# Fitting a minibinder to an aromatic patch on a Thermococcus protein

This site asks a binder to cover a greasy cluster of phenylalanine, leucine and methionine while accommodating a histidine, glutamates and exposed backbone around it. Burying nonpolar surface is favorable, but polar groups that lose their water need new partners.

The target is the Nitrosopumilus output domain-containing protein from Thermococcus, possibly just one domain of it: MKAELNRALIVATAKELLSQFGPHFLPTLEAYLRAKYNATLEIAGEDPAKFYRAVEELFGEFGASMFFYNLLMELHLKPDKRDKETVIALLKKFAGVEDGE

The starting design is a helical minibinder of 71 residues: SRFEVFRNQLKVSLEFFRRASRLLTAEVIREDIEFLKREFESLGDYDEDEEETFNEYMDEIYEVLREVERR

Co-folded model of the target and the binder:
């Protein structure tokens, strides 16, 4: 229950942030995910590592770092560091895809 | 500053246009250019150096547009 809610919240928040960058970022990322990964934006909650990779491939290292920092802040997760591994770990924990620690 | 935040948006937008250009049409890029212009104007308190930086980013984005138009 909570994990599924948290996954949906990741997806909804990502959609909102992409729309704030400009009118076409969200549709373009959705098309990219479909074409390259046979996936939808739901992957943001289901497989955060793969989602990070897709965003990084399309937005570059800087764009991905900025996007995910803002995403974590909107989710009130307040990362200690902005590095990829820290961001992915926090998203996995929030989404319930990491058992234990 | 508000401009430093916006400059990061410009950097992300430019890299996005370059990486995703094959997924974009000229019309889409033109719409995003107008969106960025409106965002810049909304800052309200930028100086000449900041405007020059904006124009430099926009020049790069216009280059992507021209490349897409030639396809």
């Amino acid at each position: 229950m909570k994990a599924e809610l948290n996954r949906a919240l990741i997806v909804a928040t990502a959609k909102e942030l992409l729309s704030q960058f400009g009118p076409h970022f969200l549709p373009t990322l959705e098309a990219y995910l479909r074409a390259k990964y046979n996936a939808t934006l739901e992957i943001a909650g289901e497989d955060p590592a793969k989602f990070y990779r897709a965003v990084e491939e399309l937005f570059g290292e800087f764009g991905a770092s900025m996007f995910f920092y803002n995403l974590l802040m909107e989710l009130h997760l307040k990362p200690d560091k902005r590095d990829k591994e820290t961001v992915i770990a926090l998203l996995k924990k929030f989404a319930g895809v990491e058992d234990g620690e | 500053s508000r401009f430093e935040v916006f400059r990061n948006q410009l950097k992300v937008s430019l890299e996005f246009f370059r990486r995703a250009s094959r997924l974009l049409t000229a019309e889409v890029i033109r719409e995003d250019i107008e969106f960025l212009k409106r965002e810049f104007e909304s800052l309200g308190d930028y100086d000449e150096d900041e405007e020059e930086t904006f124009n430099e980013y926009m020049d790069e984005i216009y280059e992507v547009l021209r490349e897409v138009e030639r396809r």

All structures and binding effects here are computed predictions, not measurements. Each variant is built on the best design so far and compared with it. Residues belong to the binder unless identified as the target's.

## 1. Glu15 to Thr, Glu39 to Gln, Tyr57 to Phe

Glu15, on helix 1, lies against the target's Phe59 and Gly60. Glu39 on helix 2 and Tyr57 on helix 3 make no lasting target contact.

The predicted verdict is greatly improved binding, so all three mutations carry forward. Thr15 keeps target Phe59, Gln39 grazes target Gln20, and Phe57 stays out of the interface. Arg19 gains a hydrogen bond to the backbone of target Glu56. Shedding negative charge near an acidic rim may help, though no mutation is isolated.

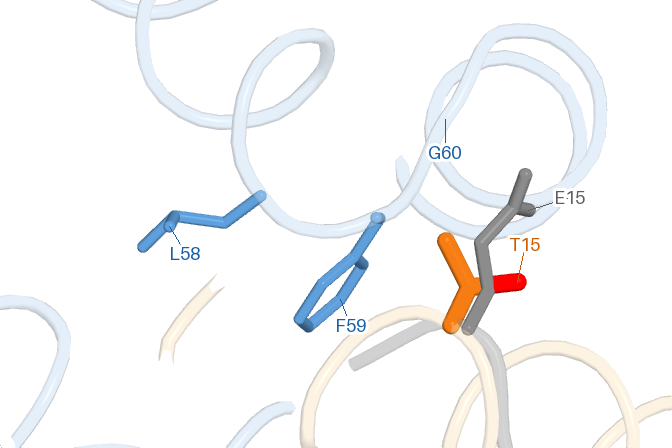
Glu15 to Thr, with the old side chain gray, the new one orange, and target Leu58, Phe59 and Gly60 blue. These views use one predicted model apiece and draw its polar contacts as dashes; the discussion ignores those that don't recur across predictions.

## 2. Asn8 to Phe, Phe16 to Ser, Val28 to Ser

On helix 1, Asn8 touches target Phe62, and Phe16 nestles among target Phe25, Thr28, Leu58 and Phe59. Val28, on helix 2, meets target His24.

For this trio, predicted binding is far lower, and no reliable bound structure emerges. Losing Phe16 is my main suspect, since serine cannot fill the space of an aromatic ring.

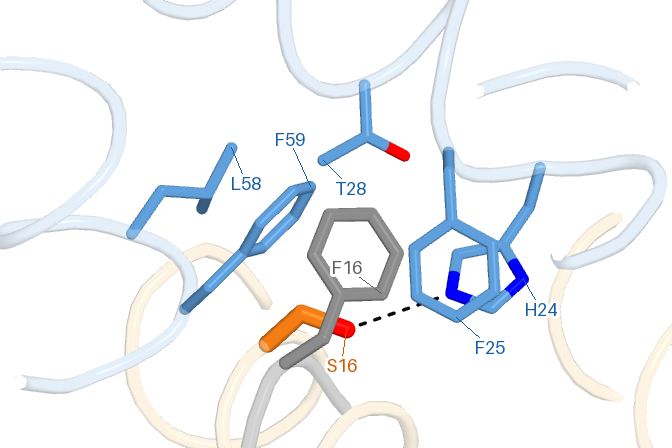
Phe16 to Ser, beside target Phe25, Thr28, Leu58 and Phe59.

## 3. Thr15 to Met, Val28 to Leu, Asp32 to Thr

Thr15 rests on target Phe59. Val28 and Asp32, both on helix 2, contact target His24, and Asp32 also reaches target Pro23.

Carrying these mutations, the binder is predicted to be severely impaired relative to the best design so far. Its placement is uncertain, so I can only guess that reshaping the side chains around the histidine spoils the fit.

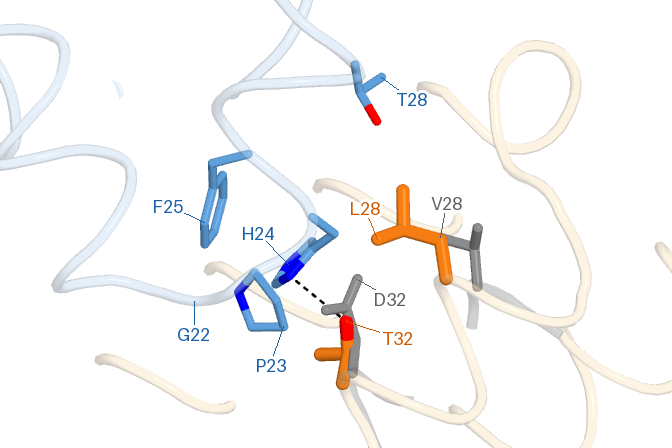
Asp32 to Thr and Val28 to Leu, near target Pro23, His24 and Phe25.

## 4. Val12 to Ala, Thr15 to Glu, Ala20 to Asn

All three sit on helix 1. Val12 contacts target Phe21, Phe59, Phe62, Gly63 and Met66, Thr15 touches target Phe59, and Ala20 brushes target Thr28 and Leu58.

Introducing this set is expected to lower binding sharply. Without a trustworthy complex, the cause is open, but Glu15 restores a charge near the acidic rim and Asn20 brings an amide toward a leucine.

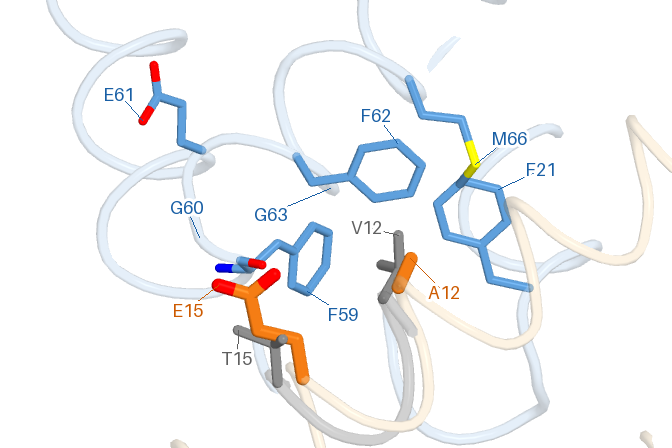
Val12 to Ala and Thr15 to Glu, facing target Phe21, Phe59, Phe62 and Met66.

## 5. Ser13 to Phe, Tyr46 to Val

Ser13, on helix 1, only skims target Phe21 and Phe25. Tyr46 lies in a loop without persistent target contact.

Against the best design so far, this pair computes as far better, and both mutations are adopted. Phe13 covers target Gly22, Pro23 and Phe25. Hydrogen bonds form from Gln9 to the target's Phe21 backbone and from Asp32 to target His24. Extra burial is a tempting explanation, but Val46, though still outside the interface, could matter through the binder's fold.

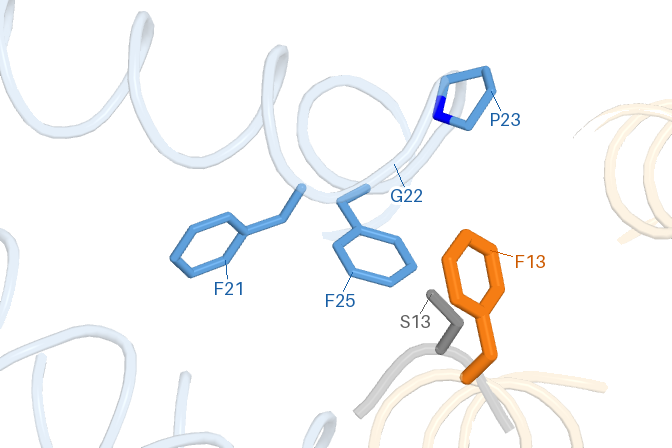
Ser13 to Phe, alongside target Phe21, Gly22, Pro23 and Phe25.

## 6. Val12 to Ala, Ala20 to Asn, Val28 to Glu

Val12 now leans on target Phe25 and Phe62, Ala20 on target Leu58, and Val28 on target His24.

Honestly, this mutant looks like a big step backward in the prediction. It has no dependable binding mode, so contacts cannot tell us which mutation is responsible.

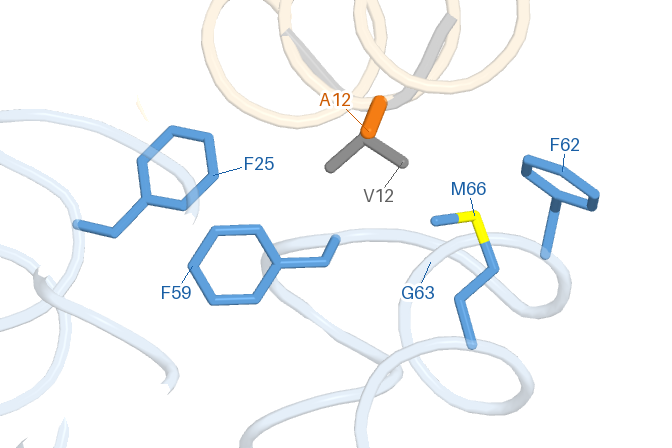
Val12 to Ala, overlaid on the earlier design's pose, near target Phe25, Phe59 and Phe62.

## 7. Thr15 to Tyr, Arg19 to Asn

Thr15 touches target Phe59. Arg19, a turn further along helix 1, hydrogen-bonds to the backbone of target Glu56 and Glu57 and lies against target Leu58.

The computed verdict is reduced binding. Tyr15 spreads over target Leu58, Phe59 and Gly60, while Asn19 hardly reaches target Glu57 and Leu58. Asparagine is probably too short to replace arginine's hydrogen bonds, and the added tyrosine contact apparently does not compensate.

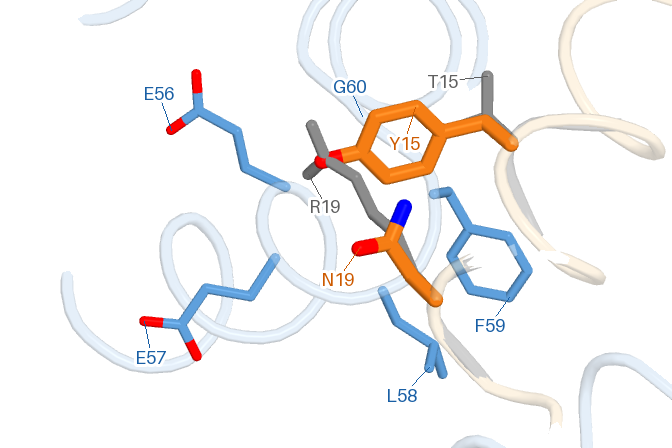
Thr15 to Tyr and Arg19 to Asn, along target Glu56 through Gly60.

## 8. Ala20 to Asn, Val28 to Glu

Ala20 sits against target Leu58, and Val28 against target His24.

For this pair, modelled binding is much lower. Asn20 adds a hydrogen bond to the backbone of target Leu58, and Glu28 keeps the histidine contact. However, Thr15 loses target Phe59, and Arg19 loses target Leu58 and its bond to target Glu56. Asn20 may be making its bond at the expense of its neighbors.

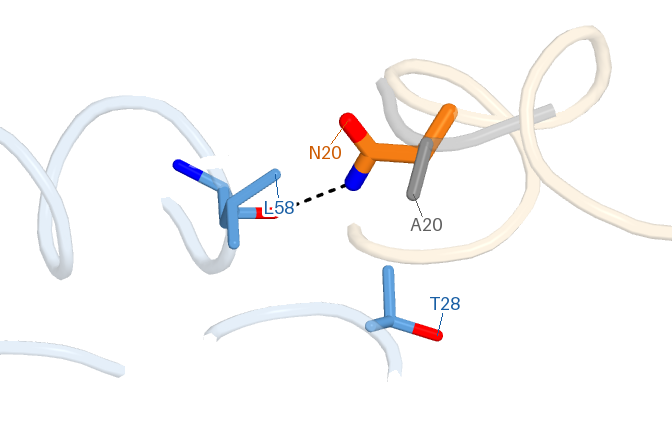
Ala20 to Asn, next to target Thr28 and Leu58.

## 9. Val12 to Ala, Phe13 to Ser, Ala20 to Asn

Val12 meets target Phe25 and Phe62, Phe13 covers target Gly22, Pro23 and Phe25, and Ala20 touches target Leu58.

With these mutations, the binder is strongly impaired in predicted binding and cannot be placed reliably. Asn20 recurs in several losing variants, which makes it a suspect, although it never appears alone.

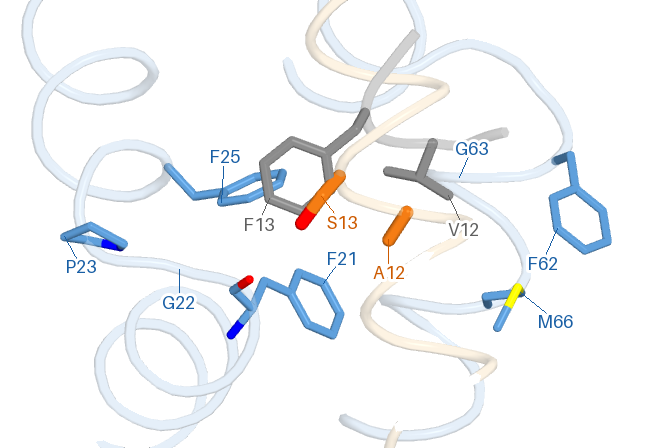
Phe13 to Ser and Val12 to Ala, opposite target Phe21, Pro23, Phe25 and Phe62.

## 10. Thr15 to Glu, Val28 to Glu

Thr15 contacts target Phe59, and Val28 contacts target His24.

Introducing both glutamates is predicted to lower binding substantially. Glu28 stays on the histidine, but Glu15 only grazes target Leu58, Phe59 and Gly60. Arg19 loses its bond to target Glu56, and Phe13 slips off target Gly22 and Pro23. A carboxylate at position 15 plausibly suits this greasy, acid-edged surface poorly, consistent with variant 1.

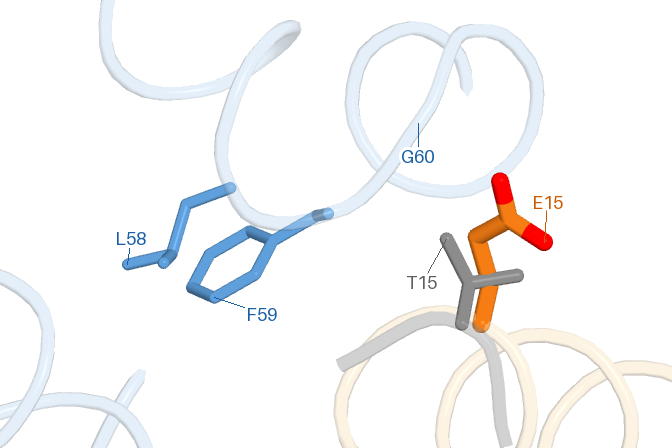
Thr15 to Glu, beside target Leu58, Phe59 and Gly60.

## 11. Phe16 to Tyr, Ala20 to Tyr, Phe35 to Ile

Phe16 sits among target Phe25, Thr28 and Phe59, with Ala20 on target Leu58. Phe35, on helix 2, rests on target Pro23.

Frankly, the modelled mutant looks like a major setback. No convincing complex results. The tyrosines may crowd the central patch, and isoleucine gives up the ring that lay against proline.

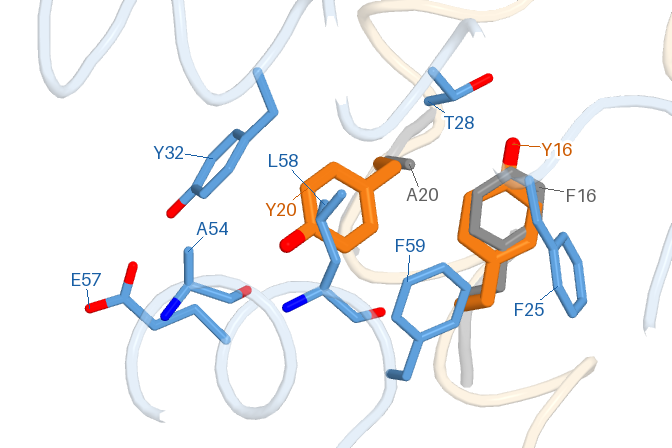
Phe16 to Tyr and Ala20 to Tyr, superimposed on the earlier design's pose, near target Phe25, Thr28, Leu58 and Phe59.

## 12. Val12 to Thr, Phe13 to His

Both original residues touch target Phe25. Val12 also reaches target Phe62, and Phe13 target Gly22 and Pro23.

The predicted verdict is greatly reduced binding, with the bound arrangement unresolved. These mutations roughly preserve shape while adding polarity, so the cost may lie in burying unpartnered polar atoms among aromatic rings.

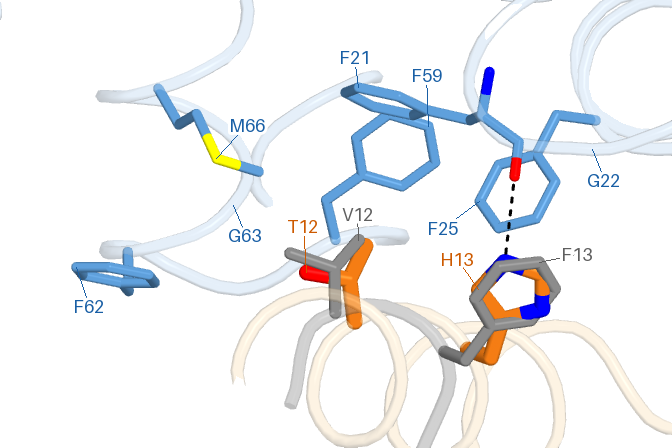
Val12 to Thr and Phe13 to His, facing target Phe21, Phe25, Phe59 and Phe62.

## 13. Gln9 to Ile, Phe16 to Val, Glu31 to Asp

Gln9, on helix 1, hydrogen-bonds to the target's Phe21 backbone, and Glu31, on helix 2, to target His24. Phe16 contacts target Phe25, Thr28 and Phe59.

For this combination, expected binding is far lower. There is no reliable geometry to inspect, but each mutation could hurt: isoleucine's side chain cannot hydrogen-bond, valine covers less than phenylalanine, and aspartate has less reach than glutamate.

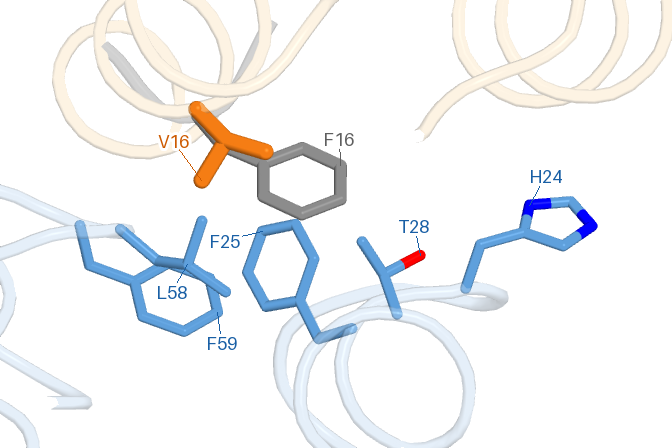
Phe16 to Val, placed on the earlier design's pose, among target Phe25, Thr28, Leu58 and Phe59.

## 14. Val12 to Ala, Phe13 to Ser, Val28 to Glu

Val12 touches target Phe25 and Phe62, Phe13 lies across target Gly22, Pro23 and Phe25, and Val28 meets target His24.

Carrying all three, the binder is improved in predicted binding and becomes the best design so far. Ala12 contacts target Phe21 and Phe59, Ser13 keeps target Phe25, and Glu28 keeps target His24. Phe16 gains packing and a backbone-to-backbone hydrogen bond with target Leu58, although the bonds gained in variant 5 are lost.

Smaller side chains may let helix 1 settle differently. Each of these mutations also occurs in losing variants, always alongside Asn20 or Glu15, which deepens suspicion of those two.

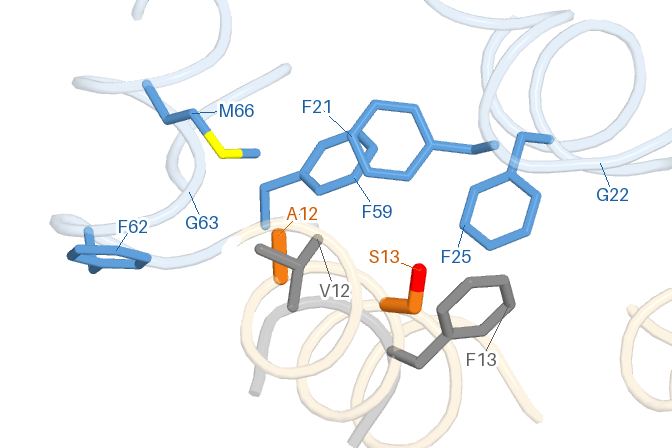
Val12 to Ala and Phe13 to Ser, beside target Phe21, Phe25, Phe59 and Phe62.

## 15. Ala12 to Leu, Gln39 to Thr

Ala12 rests on target Phe21 and Phe59, while Gln39 now hydrogen-bonds to the backbone of target Gln20.

Introducing this pair is expected to lower binding. Leu12 additionally reaches target Phe25, Gly63 and Met66, but Thr39 has no stable target contact, Ser13 loses target Phe25, and Phe16 loses both interactions with target Leu58. Leucine may wedge the helix outward, though the missing Gln39 bond could equally matter.

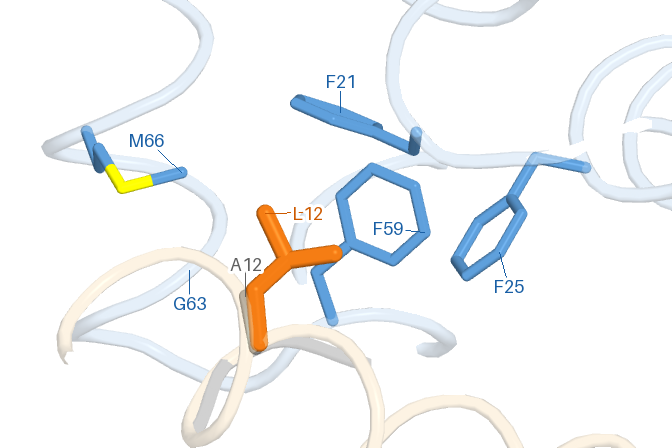
Ala12 to Leu, among target Phe21, Phe25, Phe59, Gly63 and Met66.

## 16. Asp32 to Tyr, Gln39 to Ile

Asp32 fits against target Pro23, His24 and Phe25 and bonds to that histidine's backbone. Gln39 bonds to the backbone of target Gln20.

Compared with the best design so far, this variant computes as far worse, with no credible placement. Both mutations probably remove polar anchors, and tyrosine may be too bulky for aspartate's spot.

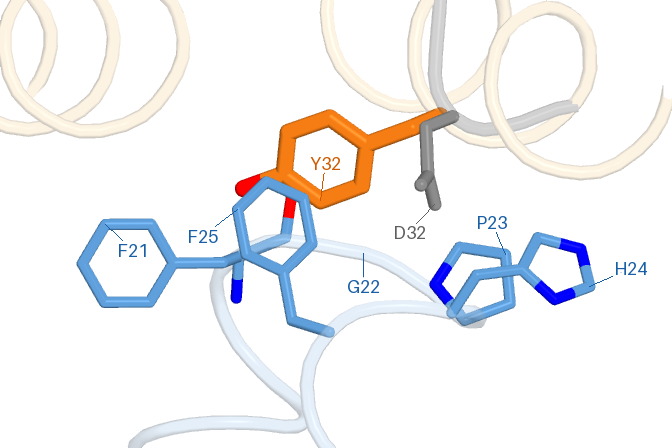
Asp32 to Tyr, next to target Phe21 through Phe25.

## 17. Phe17 to Met, Arg19 to Glu

Phe17, on helix 1, touches target Phe25. Arg19 bonds to the backbone of target Glu56 and Glu57 and leans on target Leu58.

Honestly, the prediction makes this mutant look like a large step backward. Met17 retains target Phe25, but Glu19 shifts to target Phe59 and Gly60 without those bonds, and Asn8, Ala12 and Ser13 each lose an aromatic contact. Charge reversal is the likelier culprit, since glutamate cannot donate hydrogen bonds to backbone carbonyls and faces an acidic rim.

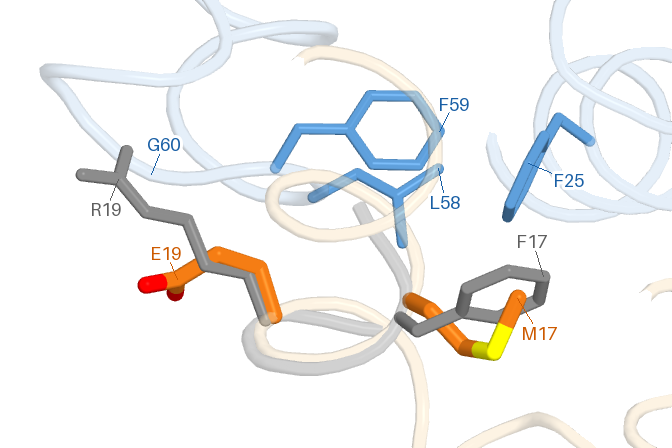
Arg19 to Glu and Phe17 to Met, with the old binder overlaid on the new pose, near target Phe25, Leu58, Phe59 and Gly60.

## What this target wants from a binder

The best design overall is variant 14: SRFEVFRNQLKASLTFFRRASRLLTAEEIREDIEFLKRQFESLGDVDEDEEETFNEFMDEIYEVLREVERR

It differs from the start by Ala12, Thr15, Glu28, Gln39, Val46 and Phe57. Its predicted binding is far better, and its interface is confidently modelled.

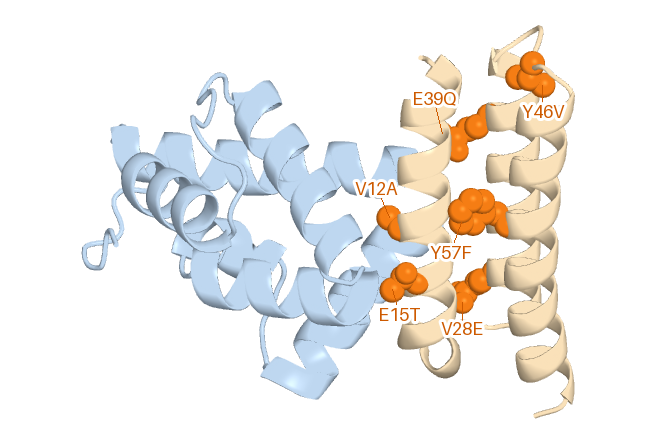
The final complex, with the target pale blue, the binder pale orange, and side chains that differ from the start as orange spheres.

On helix 1, the predictions favor phenylalanine at position 16, set among target Phe25, Thr28, Leu58 and Phe59. Around it they favor compact residues: Ala12 together with Ser13, a neutral Thr15, and Ala20. Phenylalanine is also tolerated at 13 alongside Val12. Position 19 appears to need a long, positive hydrogen-bond donor for the backbone of target Glu56 and Glu57.

On helix 2, they favor mostly polar partners: Glu28, Glu31 and Asp32 around target His24, and Gln39 reaching the target's Gln20 backbone. Phe35 covers target Phe21, Gly22 and Pro23.

They disfavor combinations that replace Phe16, Arg19 or Asp32, put glutamate at 15, or enlarge Ala20. Because mutations always arrive in groups, these preferences remain inferences. Variants 7, 8 and 15 each add contacts at one position yet lose predicted binding, so always check what the rest of the interface gives up.